Client: My target is the sulfurtransferase complex subunit TusC from Cellvibrionaceae: MRRQLLFINRHSPYGESVARDALDAVMTAAAYDQHISLLFLDDGVFQLLVGQAPGSIAQKSLGASLPALPLYEVEDIYVHLGSLQARGLSPEDLILESVTLLDDAAVQALRARQDHILSF

My starting design is a 63-residue minibinder: SNIYENMIELLDIMIDIAEEQLEEYKAKPGDPEARKKVKMLSKHLKDYRRRKKEVEEEMEEAQ

Backbone model:
Amino acid sequence: MRRQLLFINRHSPYGESVARDALDAVMTAAAYDQHISLLFLDDGVFQLLVGQAPGSIAQKSLGASLPALPLYEVEDIYVHLGSLQARGLSPEDLILESVTLLDDAAVQALRARQDHILSF
Amino acid sequence: SNIYENMIELLDIMIDIAEEQLEEYKAKPGDPEARKKVKMLSKHLKDYRRRKKEVEEEMEEAQ
């Protein structure tokens, strides 16, 4: 049976092994042919920001890992528009080109469709 | 719920999915592809249960 799983990123998950494990689990659930949706909300939207510094990329970052999601067939990627606006950000600031922007009503509709909702 | 509790819940969901698929494929013992999936799913279940224990220990150490 194919479950609908929503993974909500609300926080900036730097330096935590659990946060890395959460991303790995998302990709594994996709490999088990489950339907994965990923929503960036609140401070989680900062995970989608990447500044480019010529010749200064010092280490792998979360921003470098997120573009790999389509390789794991995680393509339903959503960003809460209100969260961007509250932080003075626009869609042009994001490292991912193909995200779907959701207003509050659309976020609620997305949540209502899910079998499981997990927030990180 | 904290990050550790959410990871444990996710691992429980993954265990449920793998157990459900394992039962589905075990019902087809004459199918070589089903036997291959049974072996794979059994290994993944062991890994998820082990990882769940590790996360529970990390949660205790973080407190």
């Amino acid at each position: 049976m194919r479950r609908q799983l929503l993974f909500i990123n609300r926080h900036s998950p730097y330096g935590e092994s659990v946060a890395r494990d959460a991303l790995d689990a998302v990709m594994t659930a996709a490999a088990y042919d489950q339907h994965i949706s990923l929503l960036f909300l609140d401070d989680g939207v900062f995970q989608l920001l990447v500044g480019q510094a010529p010749g200064s990329i010092a280490q792998k970052s979360l921003g470098a890992s997120l573009p790999a999601l389509p390789l794991y067939e995680v393509e339903d990627i959503y960003v809460h528009l209100g969260s961007l606006q509250a932080r003075g950000l626009s869609p042009e600031d994001l490292i991912l080109e193909s995200v779907t922007l959701l207003d509050d009503a659309a976020v609620q509709a997305l949540r209502a469709r899910q079998d499981h909702i997990l927030s990180f | 719920s904290n990050i550790y509790e959410n990871m444990i819940e996710l691992l429980d969901i993954m265990i449920d999915i793998a157990e459900e698929q394992l039962e589905e494929y075990k019902a087809k013992p004459g199918d070589p592809e089903a036997r291959k999936k049974v072996k794979m799913l059994s290994k993944h279940l062991k890994d998820y249960r082990r990882r769940k224990k590790e996360v529970e220990e990390e949660m205790e150490e973080a407190q």

Where do they meet?

Consultant: All structures here are models, and each effect on binding comes from calculation rather than experiment. The binder's first helix lies across a target helix bearing Ala25, Thr28, Ala29 and Tyr32, and the target strand from His116 to Phe120. Binder Leu10, Ile13, Met14 and Ile17 form a hydrophobic stripe along it, and Glu20 pairs with target Arg3. From the binder's second helix, Leu41 and His44 reach target Tyr32, while Arg51 pairs with target Asp21.

Client: What does Gln21→His do to the binder?

Consultant: It is predicted to bind better and becomes the working design. Gln21 donates a hydrogen bond to the backbone of target Tyr32, whereas His21 packs against that residue, so a flat ring may suit this aromatic neighbor better. Binder Arg51 also gains a hydrogen bond to target Ser17.

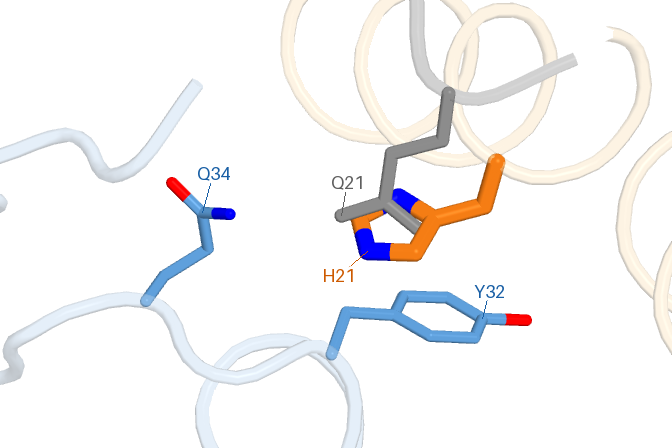
Gln21→His beside target Tyr32 and Gln34, with the old side chain gray, the new one orange and target residues blue. Only one of the repeated predictions is pictured each time, with dashes for its possible hydrogen bonds; the text goes by what most predictions agree on, which may be fewer bonds.

Client: What about Ile3→Trp, Asn6→Tyr and Arg51→His together?

Consultant: That variant comes out far behind in the prediction, with no reliable placement on the target. In the working design, Ile3 and Asn6 rest on target Phe120, and Arg51 bonds to target Ser17 and Asp21. Larger rings might crowd the first spot, and a shorter, mostly neutral histidine might lose the salt bridge, but I can't separate these effects.

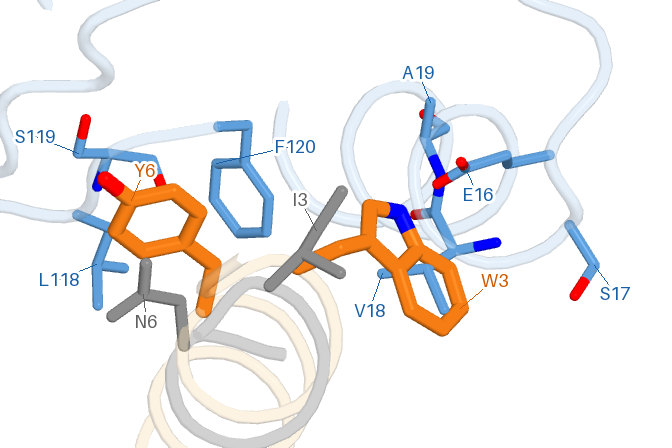
Ile3→Trp and Asn6→Tyr, laid onto the earlier design's pose, near target Val18, Ser119 and Phe120.

Client: And Ala18→Tyr?

Consultant: Predicted binding is much worse, and the model can't dock it convincingly. Binder Ala18 only grazes target Tyr32. That may look like room to grow, but the gap is probably too tight for a ring.

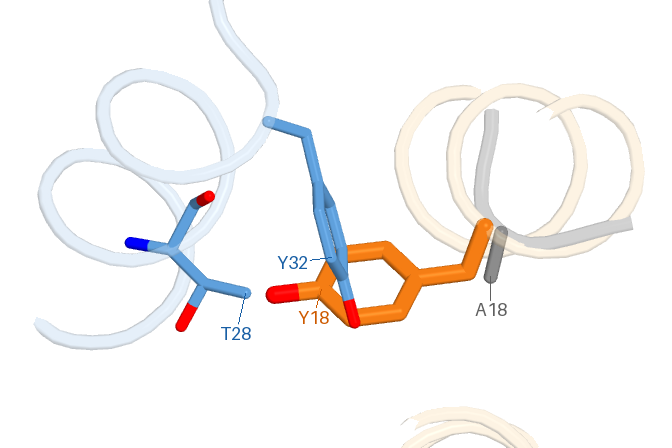
Ala18→Tyr, overlaid on the earlier design's pose, with target Thr28 and Tyr32.

Client: How do Asn6→Tyr, Ile13→Tyr and Asp16→Glu fare?

Consultant: They come out far behind in the prediction, without a dependable pose. Asn6 normally bonds to the backbone of target Ser119, Ile13 lies on target His116 and Leu118, and Asp16 just brushes target Arg3. The tyrosines may be too bulky against the strand, though no mutation is isolated here.

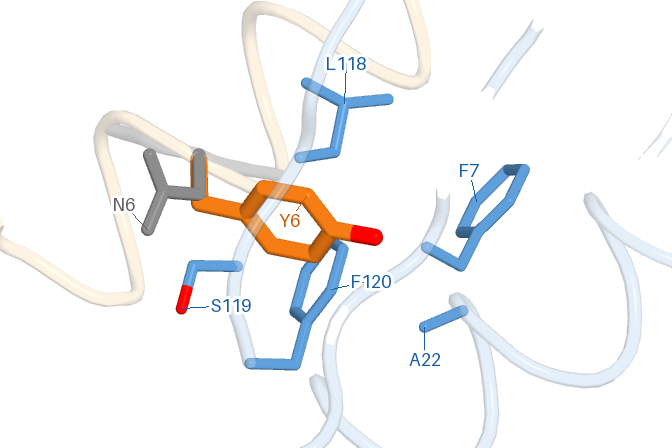
Asn6→Tyr, superimposed on the earlier design's pose, near target Leu118, Ser119 and Phe120.

Client: What happens with Glu20→Thr?

Consultant: It is predicted to bind far worse, and its position on the target is uncertain. Glu20 forms a salt bridge with target Arg3. Threonine has neither the charge nor the reach, which suggests that this pairing helps anchor the helix.

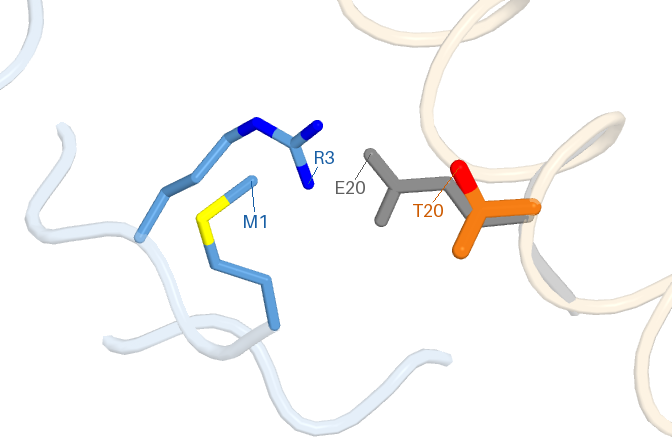
Glu20→Thr, placed on the earlier design's pose, with target Met1 and Arg3.

Client: And Ile17→Leu?

Consultant: This variant falls far behind in the prediction. Ile17 fits among target Arg3, Tyr32 and Gln34. Leucine keeps Tyr32 and Gln34 but loses Arg3, and binder Arg51 loses its bond to target Ser17. The two side chains are equal in size and branch at different carbons, so shape seems to matter here.

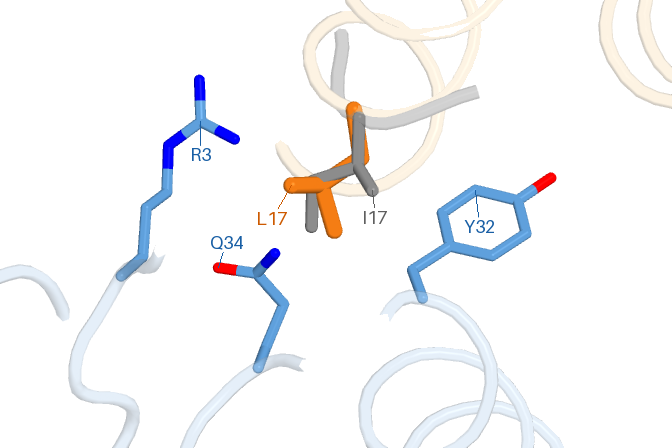
Ile17→Leu among target Arg3, Tyr32 and Gln34.

Client: What of Leu10→Ile, Ile17→Glu and Arg51→His?

Consultant: Much worse binding is predicted, with no trustworthy pose. Leu10 occupies a hydrophobic patch formed by target Phe7, Ala22, Ala25, Leu118 and Phe120. The variant reshapes that contact, puts a charge where Ile17 packs, and removes the arginine that pairs with target Asp21. Any of these could contribute.

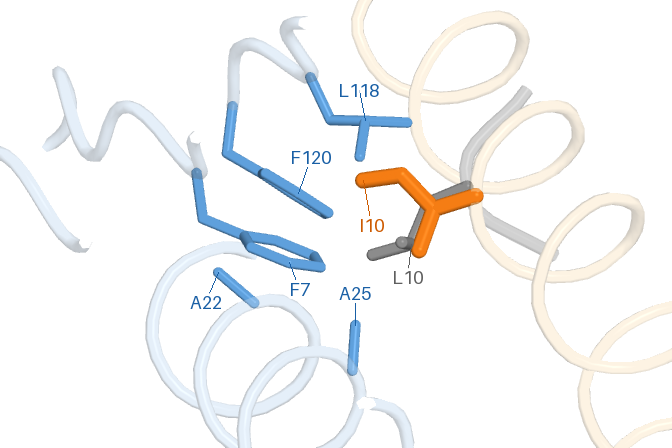
Leu10→Ile with target Phe7, Ala22, Ala25, Leu118 and Phe120.

Client: Suppose I combine Asn6→Met, Asp16→Gln and His21→Asn?

Consultant: The prediction puts that far behind and gives no clear binding mode. Methionine can't reproduce Asn6's hydrogen bond to target Ser119, glutamine removes a negative charge near target Arg3, and asparagine offers no ring to target Tyr32. Which change matters most is unresolved.

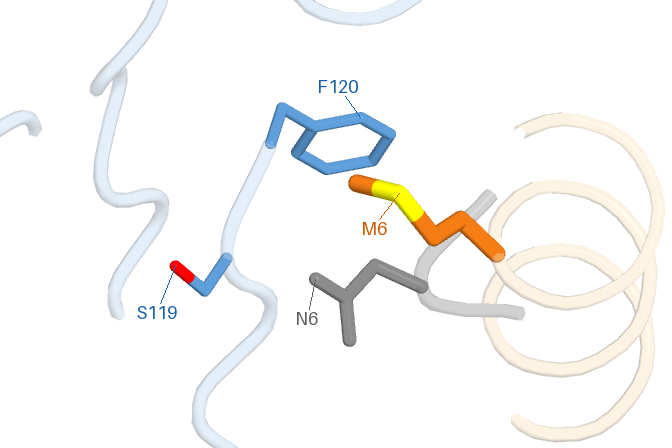
Asn6→Met beside target Ser119 and Phe120.

Client: How about Met14→Phe?

Consultant: It is predicted to bind much worse, and no convincing complex emerges. Met14 lies along target Ala25, Thr28, Ala29 and Tyr32. A flexible chain can follow that helical surface, where a broad, rigid ring probably cannot.

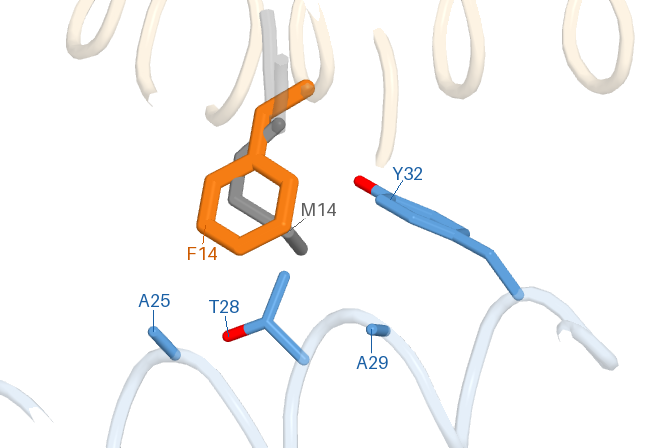
Met14→Phe against target Ala25, Thr28, Ala29 and Tyr32.

Client: And Ile17→Phe?

Consultant: In the prediction it lands far behind, with its placement in doubt. Phenylalanine is hydrophobic, but so is leucine, and neither replaces isoleucine well. The space among target Arg3, Tyr32 and Gln34 appears to prefer a compact chain that branches near the backbone.

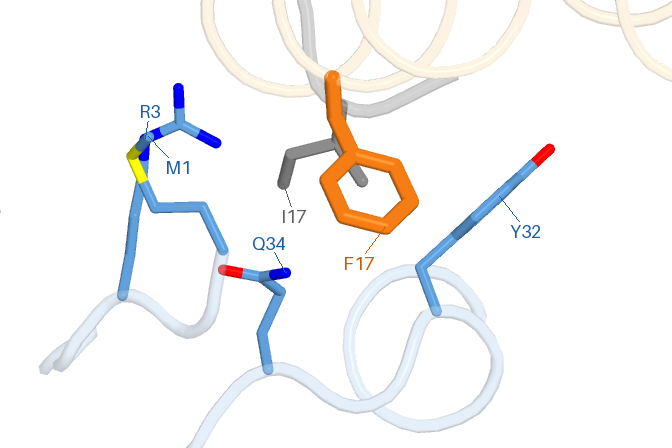
Ile17→Phe with target Met1, Arg3, Tyr32 and Gln34.

Client: What if Ile17→Phe comes with Asn6→Tyr and Ile13→Asn?

Consultant: That too is predicted to bind far worse and lacks a reliable pose. Asn13 puts a polar group where isoleucine covers target His116 and Leu118, and Tyr6 adds bulk near target Phe120. Since Phe17 alone is already a large setback, we learn little about the other two.

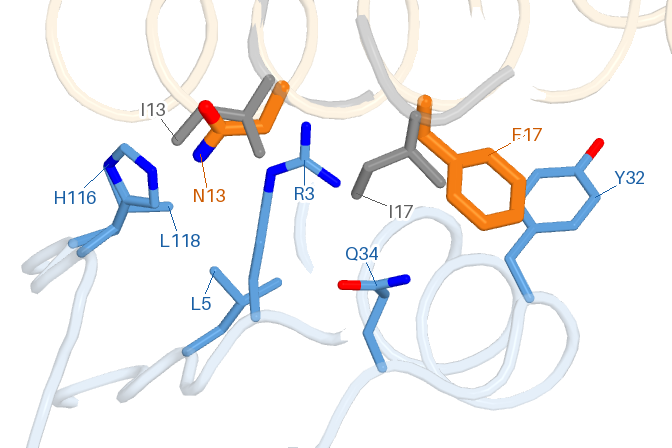
Ile17→Phe and Ile13→Asn, laid onto the earlier design's pose, near target Arg3, Tyr32, His116 and Leu118.

Client: What does Asn6→Thr do?

Consultant: It comes out ahead in the prediction, so Thr6 joins His21 in the working design. The hydrogen bond to the backbone of target Ser119 is lost, but threonine keeps the contact with target Phe120 and adds one with Leu118. Its methyl group plausibly suits these hydrophobic neighbors without adding bulk.

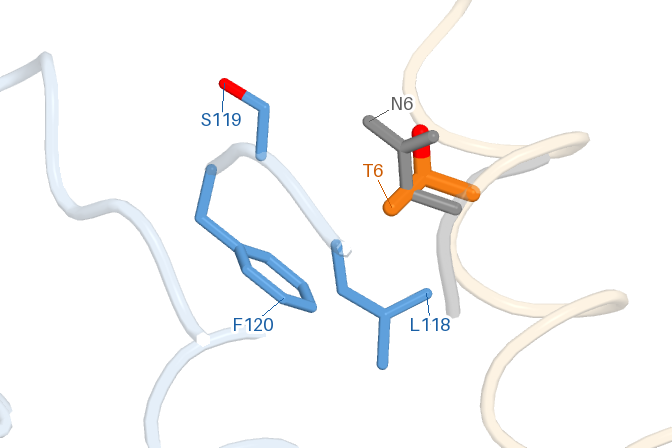
Asn6→Thr beside target Leu118, Ser119 and Phe120.

Client: And Leu10→Phe with Met40→Val and Leu41→Val?

Consultant: Better binding is predicted, and all three enter the working design. Phe10 keeps leucine's contacts with target Phe7, Ala25 and Leu118 and also reaches Thr28. On the second helix, Val40 gives up methionine's contact with target Tyr32, while Val41 stays against it.

Elsewhere, binder Thr6 now bonds to the backbone of target Ser119, and binder Met14 and Ala18 pack on target Tyr32, though contacts with target Leu5, Val18 and Asp21 fade. Fuller packing by the ring is a plausible cause, but the valines may matter too.

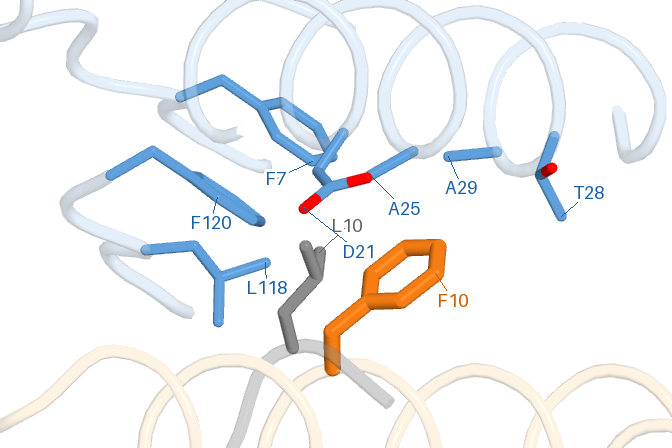
Leu10→Phe with target Phe7, Ala25, Thr28 and Leu118.

Client: How does the binder take Ile3→Asp, Ile17→Tyr and His21→Ile?

Consultant: It drops far behind in the prediction. Asp3 moves from target Phe120 to Val18, setting a charge against a hydrophobic residue. Tyr17 keeps isoleucine's partners and adds a hydrogen bond to the backbone of target Tyr32. Ile21 still touches that tyrosine, but binder Ala18 no longer does. These contacts don't readily explain so large a drop.

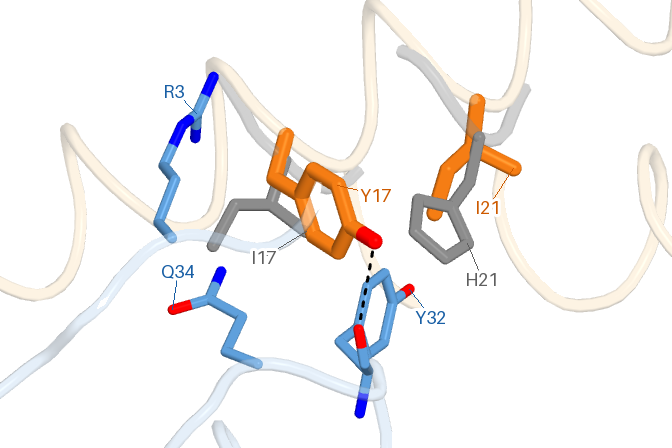
Ile17→Tyr and His21→Ile near target Arg3, Tyr32 and Gln34.

Client: What about Ile3→Tyr, Phe10→Ile and Asp16→Phe?

Consultant: That combination is predicted to bind far worse. Tyr3 leaves target Phe120 for Val18 and a hydrogen bond to Asp21. Ile10 gains target Phe120 but loses Phe7 and Thr28. Phe16 packs on target Arg3, while binder Ile17 loses that contact and binder Met14 loses target Tyr32. The new edge contacts may not make up for a looser center.

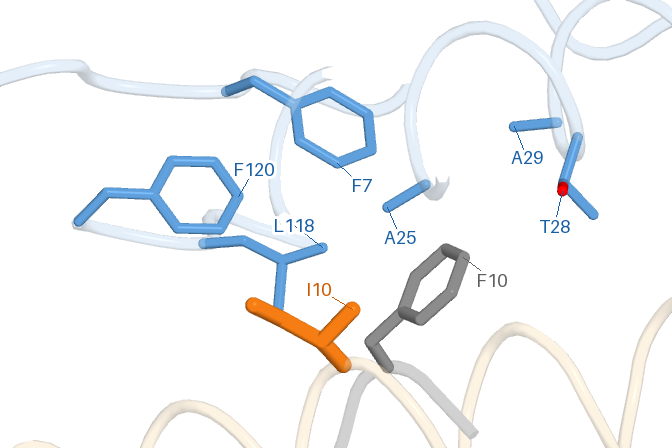
Phe10→Ile with target Phe7, Ala25, Thr28, Leu118 and Phe120.

Client: And Ile17→Glu by itself?

Consultant: It comes out far behind in the prediction. Glu17 forms a salt bridge with target Arg3 and still touches Tyr32, but loses Gln34. Binder Val41 also slips off target Tyr32, while binder Ile3 regains target Val18. The charge pair apparently can't compensate for isoleucine's fit, perhaps because drawing a carboxylate out of water is costly.

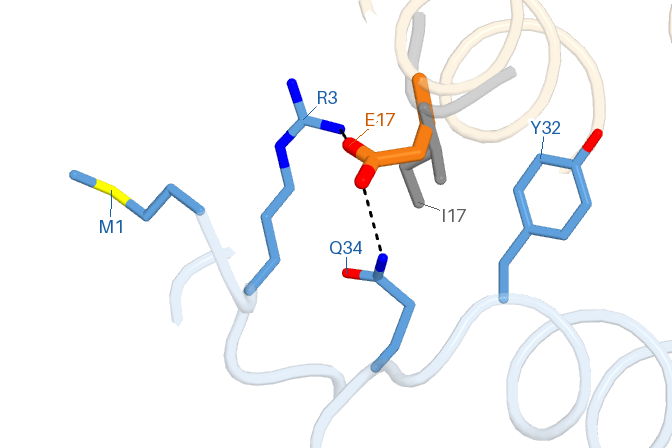
Ile17→Glu with target Met1, Arg3, Tyr32 and Gln34.

Client: What does Glu9→Lys change?

Consultant: Predicted binding is about the same, so the working design keeps Glu9. Both side chains lean on target Leu118, and lysine adds a hydrogen bond to the backbone of target Ile117. Their carbon stems probably supply the useful contact, with charge mattering little.

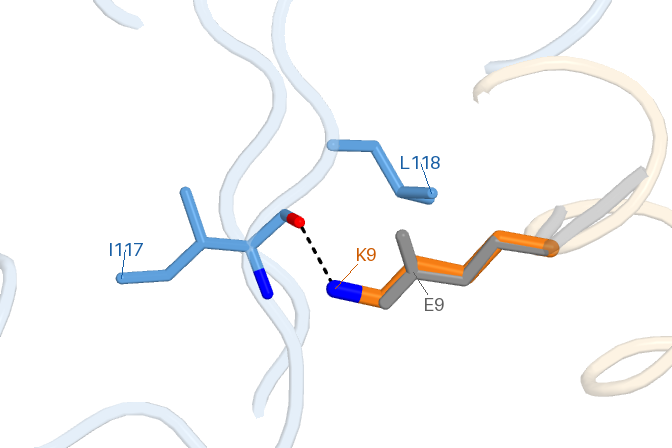
Glu9→Lys beside target Ile117 and Leu118.

Client: Which design is best overall?

Consultant: The one carrying Asn6→Thr, Leu10→Phe, Gln21→His, Met40→Val and Leu41→Val. It is predicted to bind far better than the starting design, with a confidently modelled interface. Its sequence is: SNIYETMIEFLDIMIDIAEEHLEEYKAKPGDPEARKKVKVVSKHLKDYRRRKKEVEEEMEEAQ

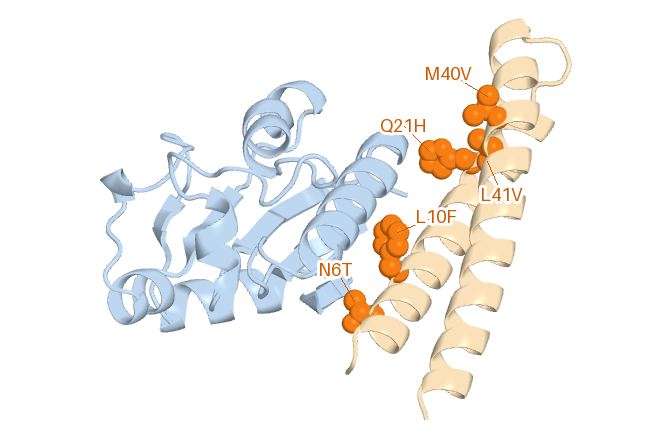
The whole final complex, with the target pale blue, the binder pale orange and side chains that differ from the start as orange spheres.

Client: So what does this target want from a binder?

Consultant: The predictions favor a closely fitted hydrophobic stripe. That means flexible Met14 against the target helix and compact Ile17 among target Arg3, Tyr32 and Gln34, with acidic Glu20 alongside to pair with Arg3. Phe10 spans the target's helix and strands, though its benefit appears only together with the two valines.

Along the target's last strand, they favor a small residue like Thr6, which can both pack and hydrogen-bond. Binder Ile3, Met7 and Ile13 provide hydrophobic cover there, and position 9 accepts glutamate or lysine. Target Tyr32 is a hub, surrounded by binder Met14, Ile17, Ala18, His21, Val41, His44 and Tyr48, with a small residue preferred at 18 and histidine over glutamine at 21.

They argue against aromatic rings at binder positions 14, 17 and 18, against leucine or glutamate at 17, and against giving up Glu20. Bulky residues at 3, 6 and 13 look risky too, but only on the evidence of combined mutations. In these models, an extra hydrogen bond or salt bridge seems a poor trade for snug packing.